# Side-chain swaps in a nanobody designed against an Enterococcus DUF2187 protein

The target was the DUF2187 domain-containing protein from Enterococcus.

Target sequence: MNYETIQLGQAYECQPVGLKKRITGEVIKKLDRCVVVNVERYDYIDHDEIQERCGKVVVRYEEIYGKALVSCFFS

Starting nanobody, numbered sequentially along the chain: EVQLVESGGGLVQPGGSLTLSCAASGFTYDIGPMAWYRQAPGKKRELVAGILNFGGARYADSVKGRFTISRDNAKNSVYLQMNSLRAEDTAVYYCAARPAHYSDDDDKVYWGQGTLVTVSS

Predicted structure:
């Protein structure tokens, strides 16, 4: 996806920098080339790294694949 | 078996306060998002507040500034502090949660049985 299509506060499926698997998370900040995402759900293989980062991960716009099909809280 | 058990509901006067609690058990791994929903008679169930495992809370506009959601991950519990209660807040309140980790049932939301809050003179 790109800068113009990403919405703050919206959940996306994405591949964060330095993680092994895709996550679902909420975009909390938009930067020029990347976003900061607050992790909602993830693969257990990345558990220790996500805990170390306190659930905040960096995602480049090209590694955002789409809106989460089912919102964690909101339908 | 996953279970969510709500408590803290009751009868309260307008302007009063209540704290709801929800204790979760039976999750194999970490609990992810947790939320409070409510349903008044004749209305659709609505989100009241939600909280992510790593912080970040959201509120329905109708409760902002009056309700506070919090969680204690060591106790697998989520709380709803309700202040300045109004008659419109009368409903059955439900706890909801999803696992933090993906599984074959990724879209499943677990629900509690509900706790009744009545705001009445």
């Amino acid at each position: 996806m790109n800068y113009e299509t990403i919405q703050l506060g919206q959940a996306y499926e994405c591949q964060p920098v330095g993680l092994k698997k895709r996550i679902t998370g909420e975009v909390i900040k938009k930067l020029d080339r990347c976003v900061v995402v607050n992790v909602e759900r993830y693969d257990y293989i990345d558990h220790d790294e996500i805990q170390e980062r306190c659930g905040k991960v960096v995602v480049r716009y090209e590694e955002i694949y789409g809106k989460a099909l089912v919102s964690c809280f909101f339908s | 078996e996953v279970q969510l058990v709500e408590s803290g509901g009751g009868l309260v006067q307008p302007g009063g306060s209540l704290t709801l609690s929800c204790a979760a058990s039976g999750f194999t791994y970490d609990i992810g998002p947790m939320a409070w929903y409510r349903q008044a008679p004749g209305k659709k169930r609505e989100l009241v507040a939600g909280i992510l495992n790593f912080g970040g809370a959201r509120y329905a506009d109708s409760v902002k500034g009056r309700f506070t959601i919090s969680r204690d991950n060591a106790k697998n519990s989520v709380y709803l502090q309700m202040n300045s209660l109004r008659a419109e807040d009368t409903a059955v309140y439900y706890c909801a949660a999803r696992p933090a980790h993906y599984s074959d049932d990724d879209d499943k939301v677990y629900w509690g049985q509900g706790t009744l809050v009545t705001v009445s003179s």

All structures and binding outcomes described here were computed rather than measured.

## 1. D30->M + Y102->Q

Predicted binding to the target, given D30->M + Y102->Q, stayed about level, and the starting design remained the parent sequence. In CDR1, M30 replaced a hydrogen bond to target H47 with packing against H47 and Y44. In CDR3, Q102 lost the tyrosine's contacts with target I23 and the T24 backbone, but kept a hydrogen bond to T24 and the backbone pairing with target Y42. Those retained bonds may have made the ring dispensable.

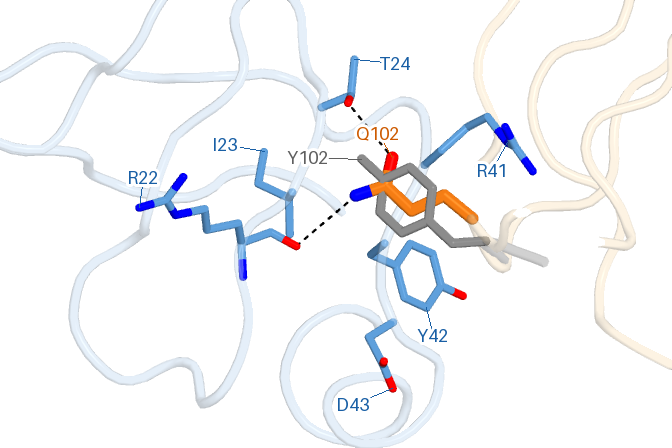
Y102->Q beside target I23, T24, R41 and Y42, with the old side chain gray, the new one orange and target residues blue. The close-ups each come from a single predicted structure, whose polar contacts are dashed; the description keeps to bonds found in a majority of the models.

## 2. G50->N

G50->N made modelled binding scarcely different and was not kept. The CDR2 glycine had only grazed target F73, whereas asparagine packed against it. Elsewhere, binder R58 left target F74 and binder D106 lost its salt bridge to target R41, which may have offset the gain.

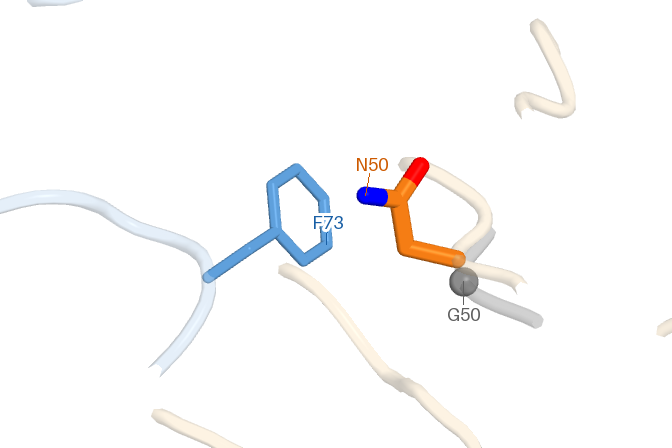
G50->N beside target F73.

## 3. L52->V + F54->H + R58->K + D106->N

Computed binding with L52->V + F54->H + R58->K + D106->N worsened, so the parent sequence stood. Binder F54 had lain against target Y42, I50, Q51, C54 and G55, but the smaller, more polar histidine reached only the last two. V52 lost target F73, while K58 and N106 lacked the former salt bridges to target E26 and R41, respectively. Any of these losses could have contributed.

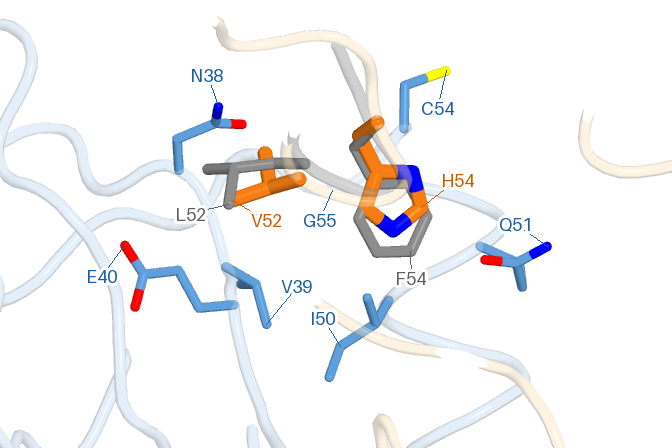
F54->H + L52->V with target E40, I50, Q51, C54 and G55.

## 4. I31->V + N53->Y + A57->T + R98->E

Per the model, I31->V + N53->Y + A57->T + R98->E probably did not alter affinity, and the mutant was set aside. Binder E98 turned a like-charge approach to target R41 into a salt bridge and hydrogen-bonded to target S71 and C72. The Y53 backbone bonded to target E40, while V31 and T57 made little or no contact. Binder L52 and F54 lost packing against target F73 and Q51, respectively, possibly cancelling the gains.

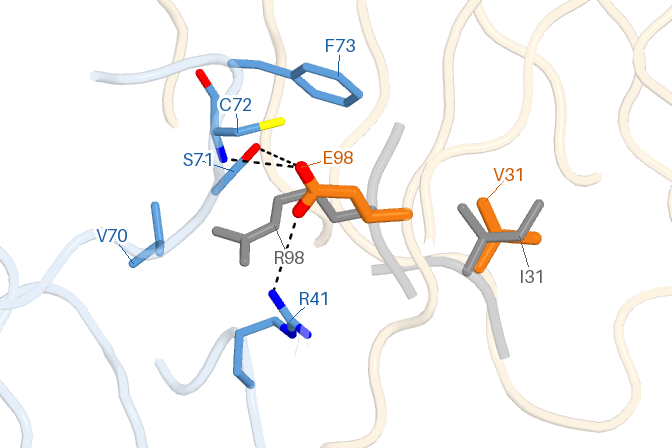
R98->E + I31->V with target R41, S71, C72 and F73.

## 5. P33->K + A100->L

The next mutant, P33->K + A100->L, was predicted to bind more tightly than the parent sequence and replaced it. Binder P33 had rested against target F73. Lysine kept that contact, reached target F74 and formed a salt bridge with target E40, as suits a hydrocarbon stem ending in a positive charge. L100 preserved the backbone pairing with target Y42 and added packing against it. Either swap, or both, could explain the gain.

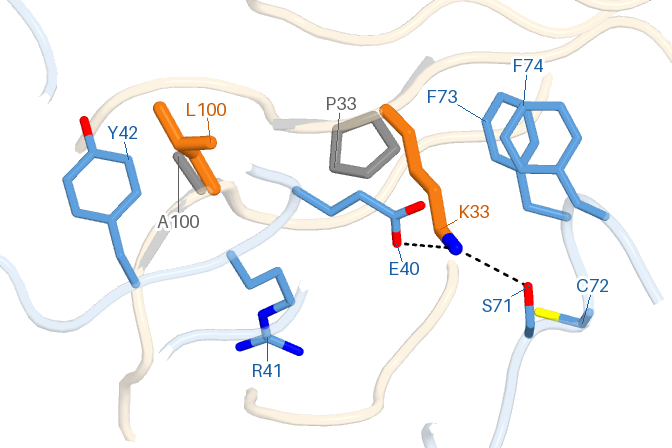
P33->K + A100->L with target E40, Y42, F73 and F74.

## 6. L100->Y + H101->F + Y102->R + K108->Y

Computationally, the binder carrying L100->Y + H101->F + Y102->R + K108->Y bound far less favorably than the parent sequence and was discarded. It could not be placed reliably, so its contacts were unknown. Binder residues 100 to 102 had gripped the stretch from target R41 to Y44, whereas K108 had no stable partner. Changing three adjacent contact residues plausibly disrupted that fit.

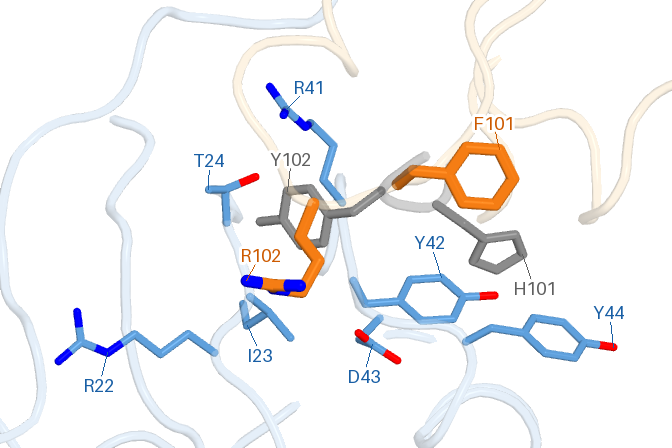
Y102->R + H101->F with target T24, R41, Y42 and Y44.

## 7. F54->L + Y102->V

Given F54->L + Y102->V, predicted binding dropped sharply, and neither swap was kept. No dependable bound arrangement emerged. Binder F54 had covered the patch around target I50 and C54, and Y102 had hydrogen-bonded to target T24. Leucine offers less surface than phenylalanine and the valine side chain cannot hydrogen-bond, so two anchors may have weakened together.

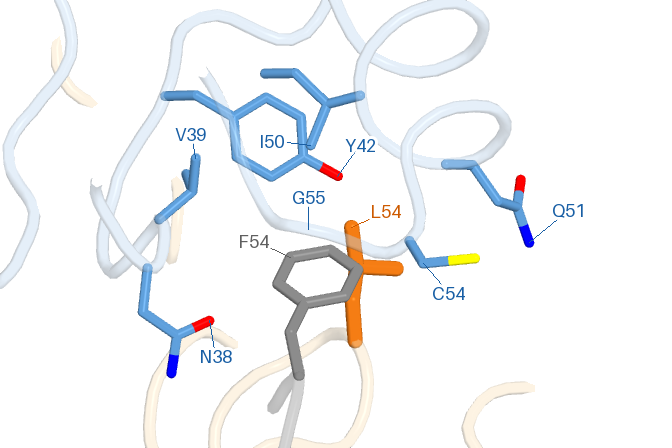
F54->L with target Y42, I50, Q51, C54 and G55.

## 8. D30->A + G50->M + L52->Y + D107->Y

D30->A + G50->M + L52->Y + D107->Y made modelled binding much weaker, leaving the parent sequence in place. Binder L52 had packed against target E40 and F73, while the other three residues only brushed the target. Enlarging both positions 50 and 52 might have crowded target F73, but the complex was too uncertain to show a cause.

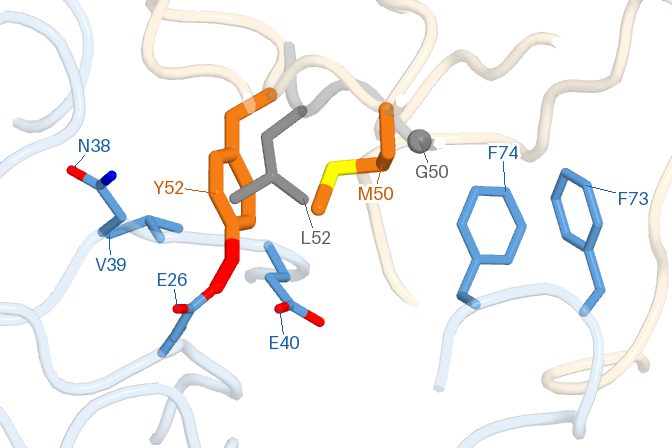
L52->Y + G50->M with target E26, N38, E40 and F73.

## 9. L100->S

Computed binding with L100->S worsened, and leucine stayed. Serine still paired with and touched target Y42, and even added a hydrogen bond to the target E40 backbone. However, binder H101 stopped packing against target Y42, and binder Y102 lost its hydrogen bonds to target T24. The nonpolar bulk of leucine may therefore have helped to seat its CDR3 neighbors.

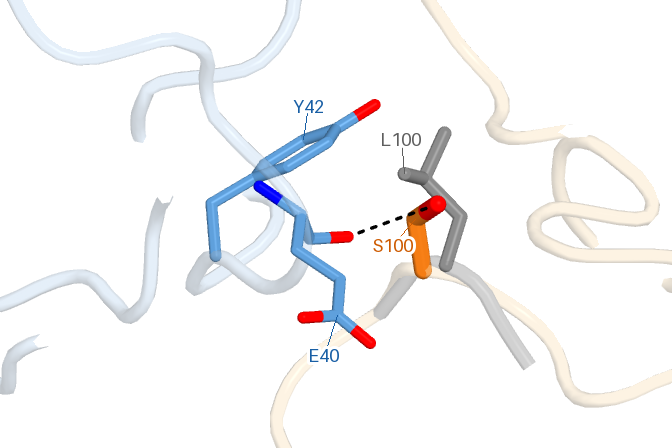
L100->S beside target E40 and Y42.

## 10. N53->Y

Per the model, N53->Y probably boosted affinity, and it entered the parent sequence. Neither residue at this CDR2 position touched the target consistently, so the effect appeared indirect. Binder L52 gained packing against target E26 and N38, and the backbone of binder G55 regained a hydrogen bond to N38, suggesting a better-seated loop. The same swap had brought no net gain among the other changes of mutant 4.

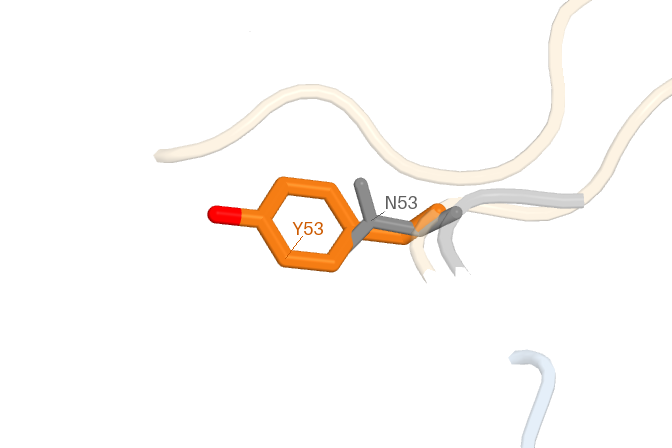
N53->Y, with no target residue near enough to be drawn.

## 11. G56->T + Y102->W

Evaluation of G56->T + Y102->W predicted a looser binder than the parent sequence, which was retained. T56 gained packing and a hydrogen bond with target N38, although binder G55 lost its own bond there. W102 kept the contacts with target R41 and Y42 but lost those with D43 and T24. Since glutamine had kept a T24 bond and been tolerated, polar reach may have mattered more than ring size.

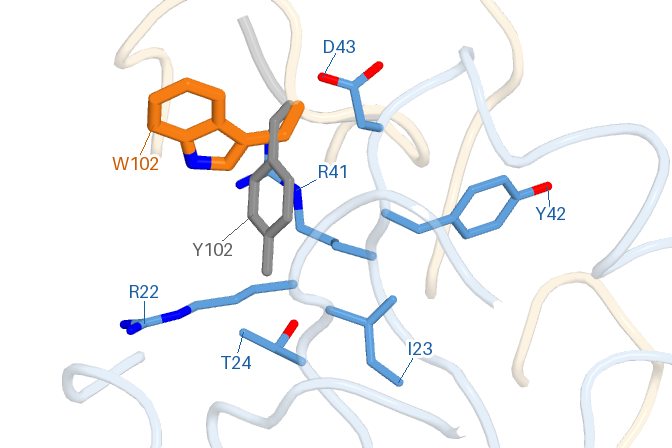
Y102->W with target T24, R41, Y42 and D43.

## 12. K33->P + R58->K + L100->A + H101->F

Computationally, the binder carrying K33->P + R58->K + L100->A + H101->F bound unfavorably compared with the parent sequence and was dropped. Reversing the swaps of mutant 5 removed the lysine's salt bridge to target E40 and the leucine's packing against target Y42. K58 gained a salt bridge to target E26, and F101 kept the histidine's packing but not its bond to the target Y42 backbone. The reversions were a likely cause, though not an isolated one.

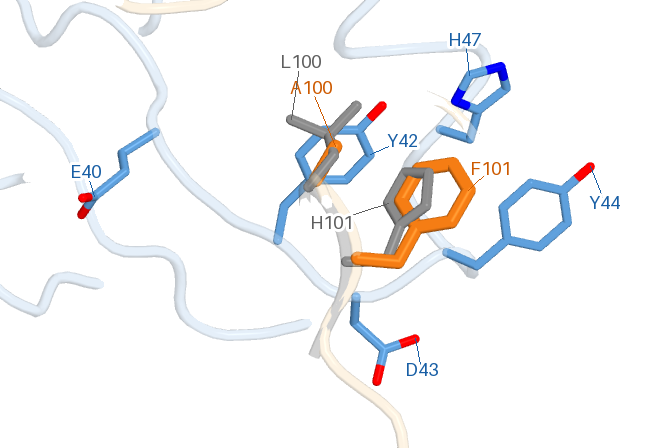
H101->F + L100->A with target Y42, Y44 and H47.

## 13. K33->I + L100->A

Predicted binding, given K33->I + L100->A, fell steeply, and the parent sequence stood. Isoleucine touched target F73 but neither E40 nor F74, and alanine kept only the backbone pairing with target Y42. Binder F54 also lost contact with Y42. Hydrophobic character alone seemed insufficient at position 33, although the accompanying swap may have shared the cost.

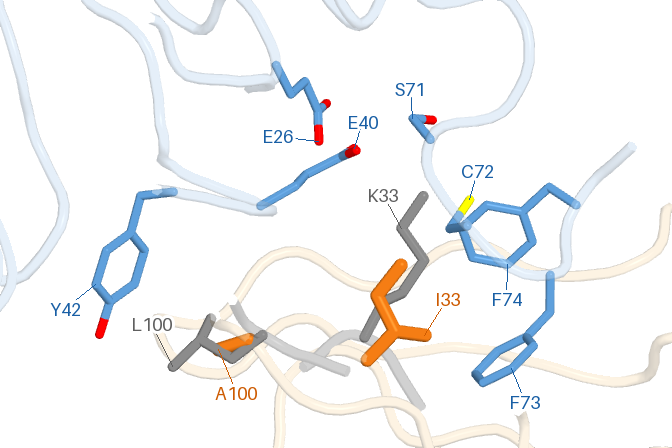
K33->I + L100->A with target E40, Y42, F73 and F74.

## 14. R58->Y + D106->R

R58->Y + D106->R made computed binding weaker and was not adopted. Y58 packed against and hydrogen-bonded to target E26, which the arginine had only skimmed in this parent sequence. R106 kept the backbone bond to target R41 but brought a positive side chain into the vicinity of that arginine. This charge, or the loss of a salt bridge between binder R98 and target E40, may have outweighed the new contacts.

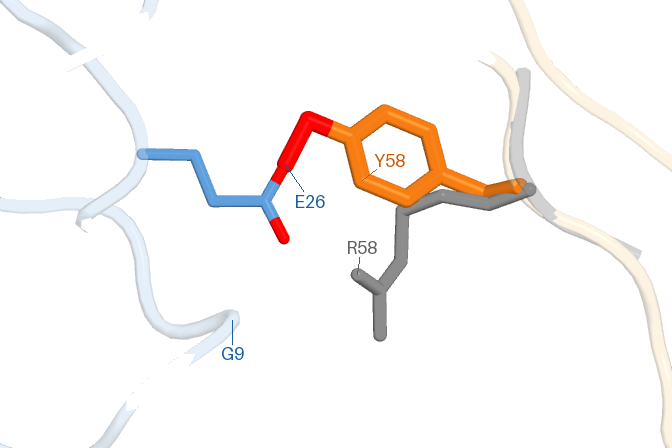
R58->Y beside target G9 and E26.

## 15. L100->W

Modelled binding with L100->W worsened greatly, and leucine again stayed. Leucine had fitted against target Y42, whereas the tryptophan mutant yielded no trustworthy complex. The indole was perhaps too large to permit the backbone pairing there, a reading consistent with the tyrosine at this position in mutant 6.

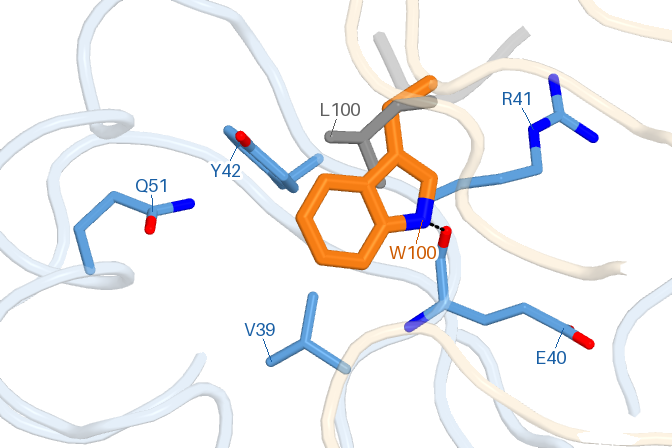
L100->W with target V39, E40, R41, Y42 and Q51.

## 16. L52->T + A57->T + R98->E + K108->R

Per the model, L52->T + A57->T + R98->E + K108->R probably raised affinity, and all four swaps joined the parent sequence. Their own contacts did not explain this well. T52 touched the target less than leucine had, and T57 and R108 had no stable partners. E98 escaped the like-charge approach to target R41 and reached target F73, but exchanged a salt bridge with target E40 for a like-charge pairing. New hydrogen bonds from binder H101 to target Y42 and from binder S103 to the target Y44 backbone hinted at a resettled CDR3.

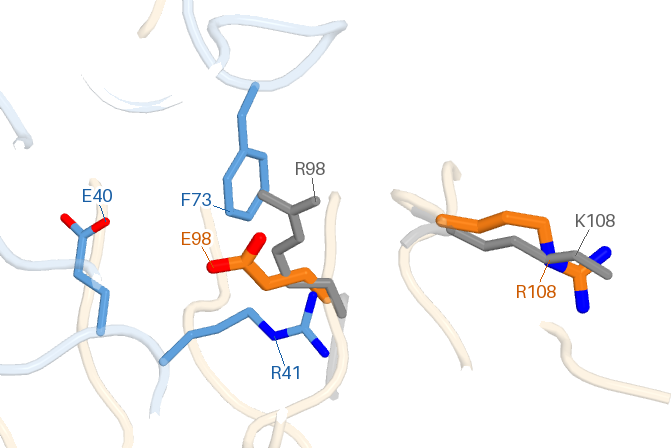
R98->E + K108->R with target E40, R41 and F73.

## 17. K33->R

The K33->R mutant was predicted to bind more loosely than the parent sequence, so lysine was kept. Arginine still touched target E40 but lost the salt bridge, along with the packing against target F73 and F74. Positive charge was apparently not enough, and the broad guanidinium group may have fitted less well than the compact amine of lysine.

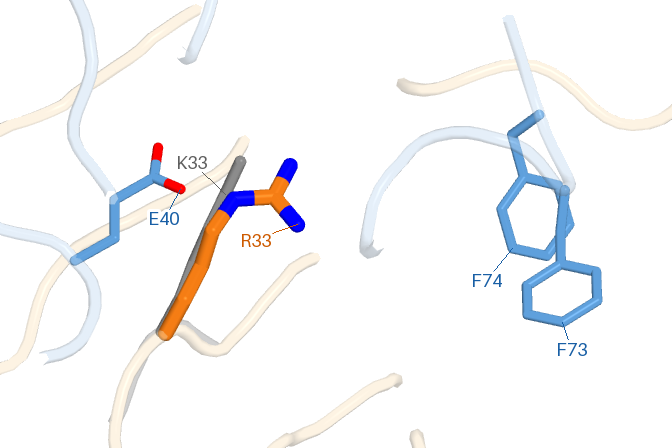
K33->R beside target E40, F73 and F74.

## 18. H101->V

Computationally, the binder carrying H101->V bound far less favorably than the parent sequence and was rejected. Valine still packed against target Y42 and Y44, but the side-chain hydrogen bond to Y42 and the backbone bond to target R41 both disappeared. A nonpolar, β-branched residue may have both removed a polar contact and distorted the loop.

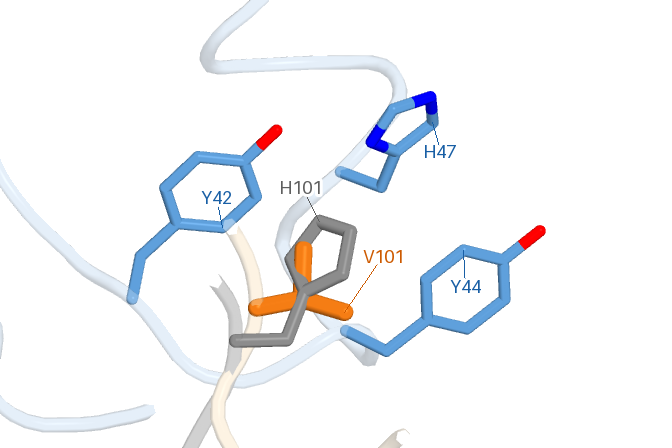
H101->V beside target Y42, Y44 and H47.

## The best design and what the target favored

The best design came from mutant 16 and carried P33->K + L52->T + N53->Y + A57->T + R98->E + A100->L + K108->R. It was predicted to bind far better than the starting nanobody, with moderate confidence in the modelled interface.

Final sequence: EVQLVESGGGLVQPGGSLTLSCAASGFTYDIGKMAWYRQAPGKKRELVAGITYFGGTRYADSVKGRFTISRDNAKNSVYLQMNSLRAEDTAVYYCAAEPLHYSDDDDRVYWGQGTLVTVSS

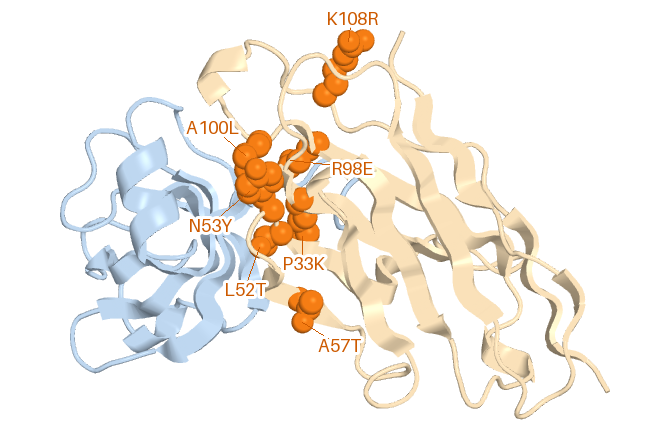
The whole final complex, with the target pale blue, the binder pale orange and side chains that differ from the start as orange spheres.

The predictions favored a CDR3 whose backbone bonded to target R41 and Y42. Within it, they preferred a medium-sized nonpolar leucine at 100, a histidine able to pack and hydrogen-bond at 101, and a side chain at 102 that could bond to target T24, such as tyrosine or glutamine. Outside CDR3, they favored lysine at 33, linking target E40 to F73 and F74, and phenylalanine at 54 over target I50 and C54, although position 54 was never varied alone. Tyrosine at 53 seemed to help indirectly. Binder Y37 added contacts with target F73 and F74, binder R58 with target G9 and E26, and binder D107 a salt bridge with target R41.

The predictions disfavored serine or a bulky aromatic at binder position 100, valine at 101, and every tested replacement of K33, even arginine. New contacts at a swapped residue often brought no predicted benefit when established contacts elsewhere were lost.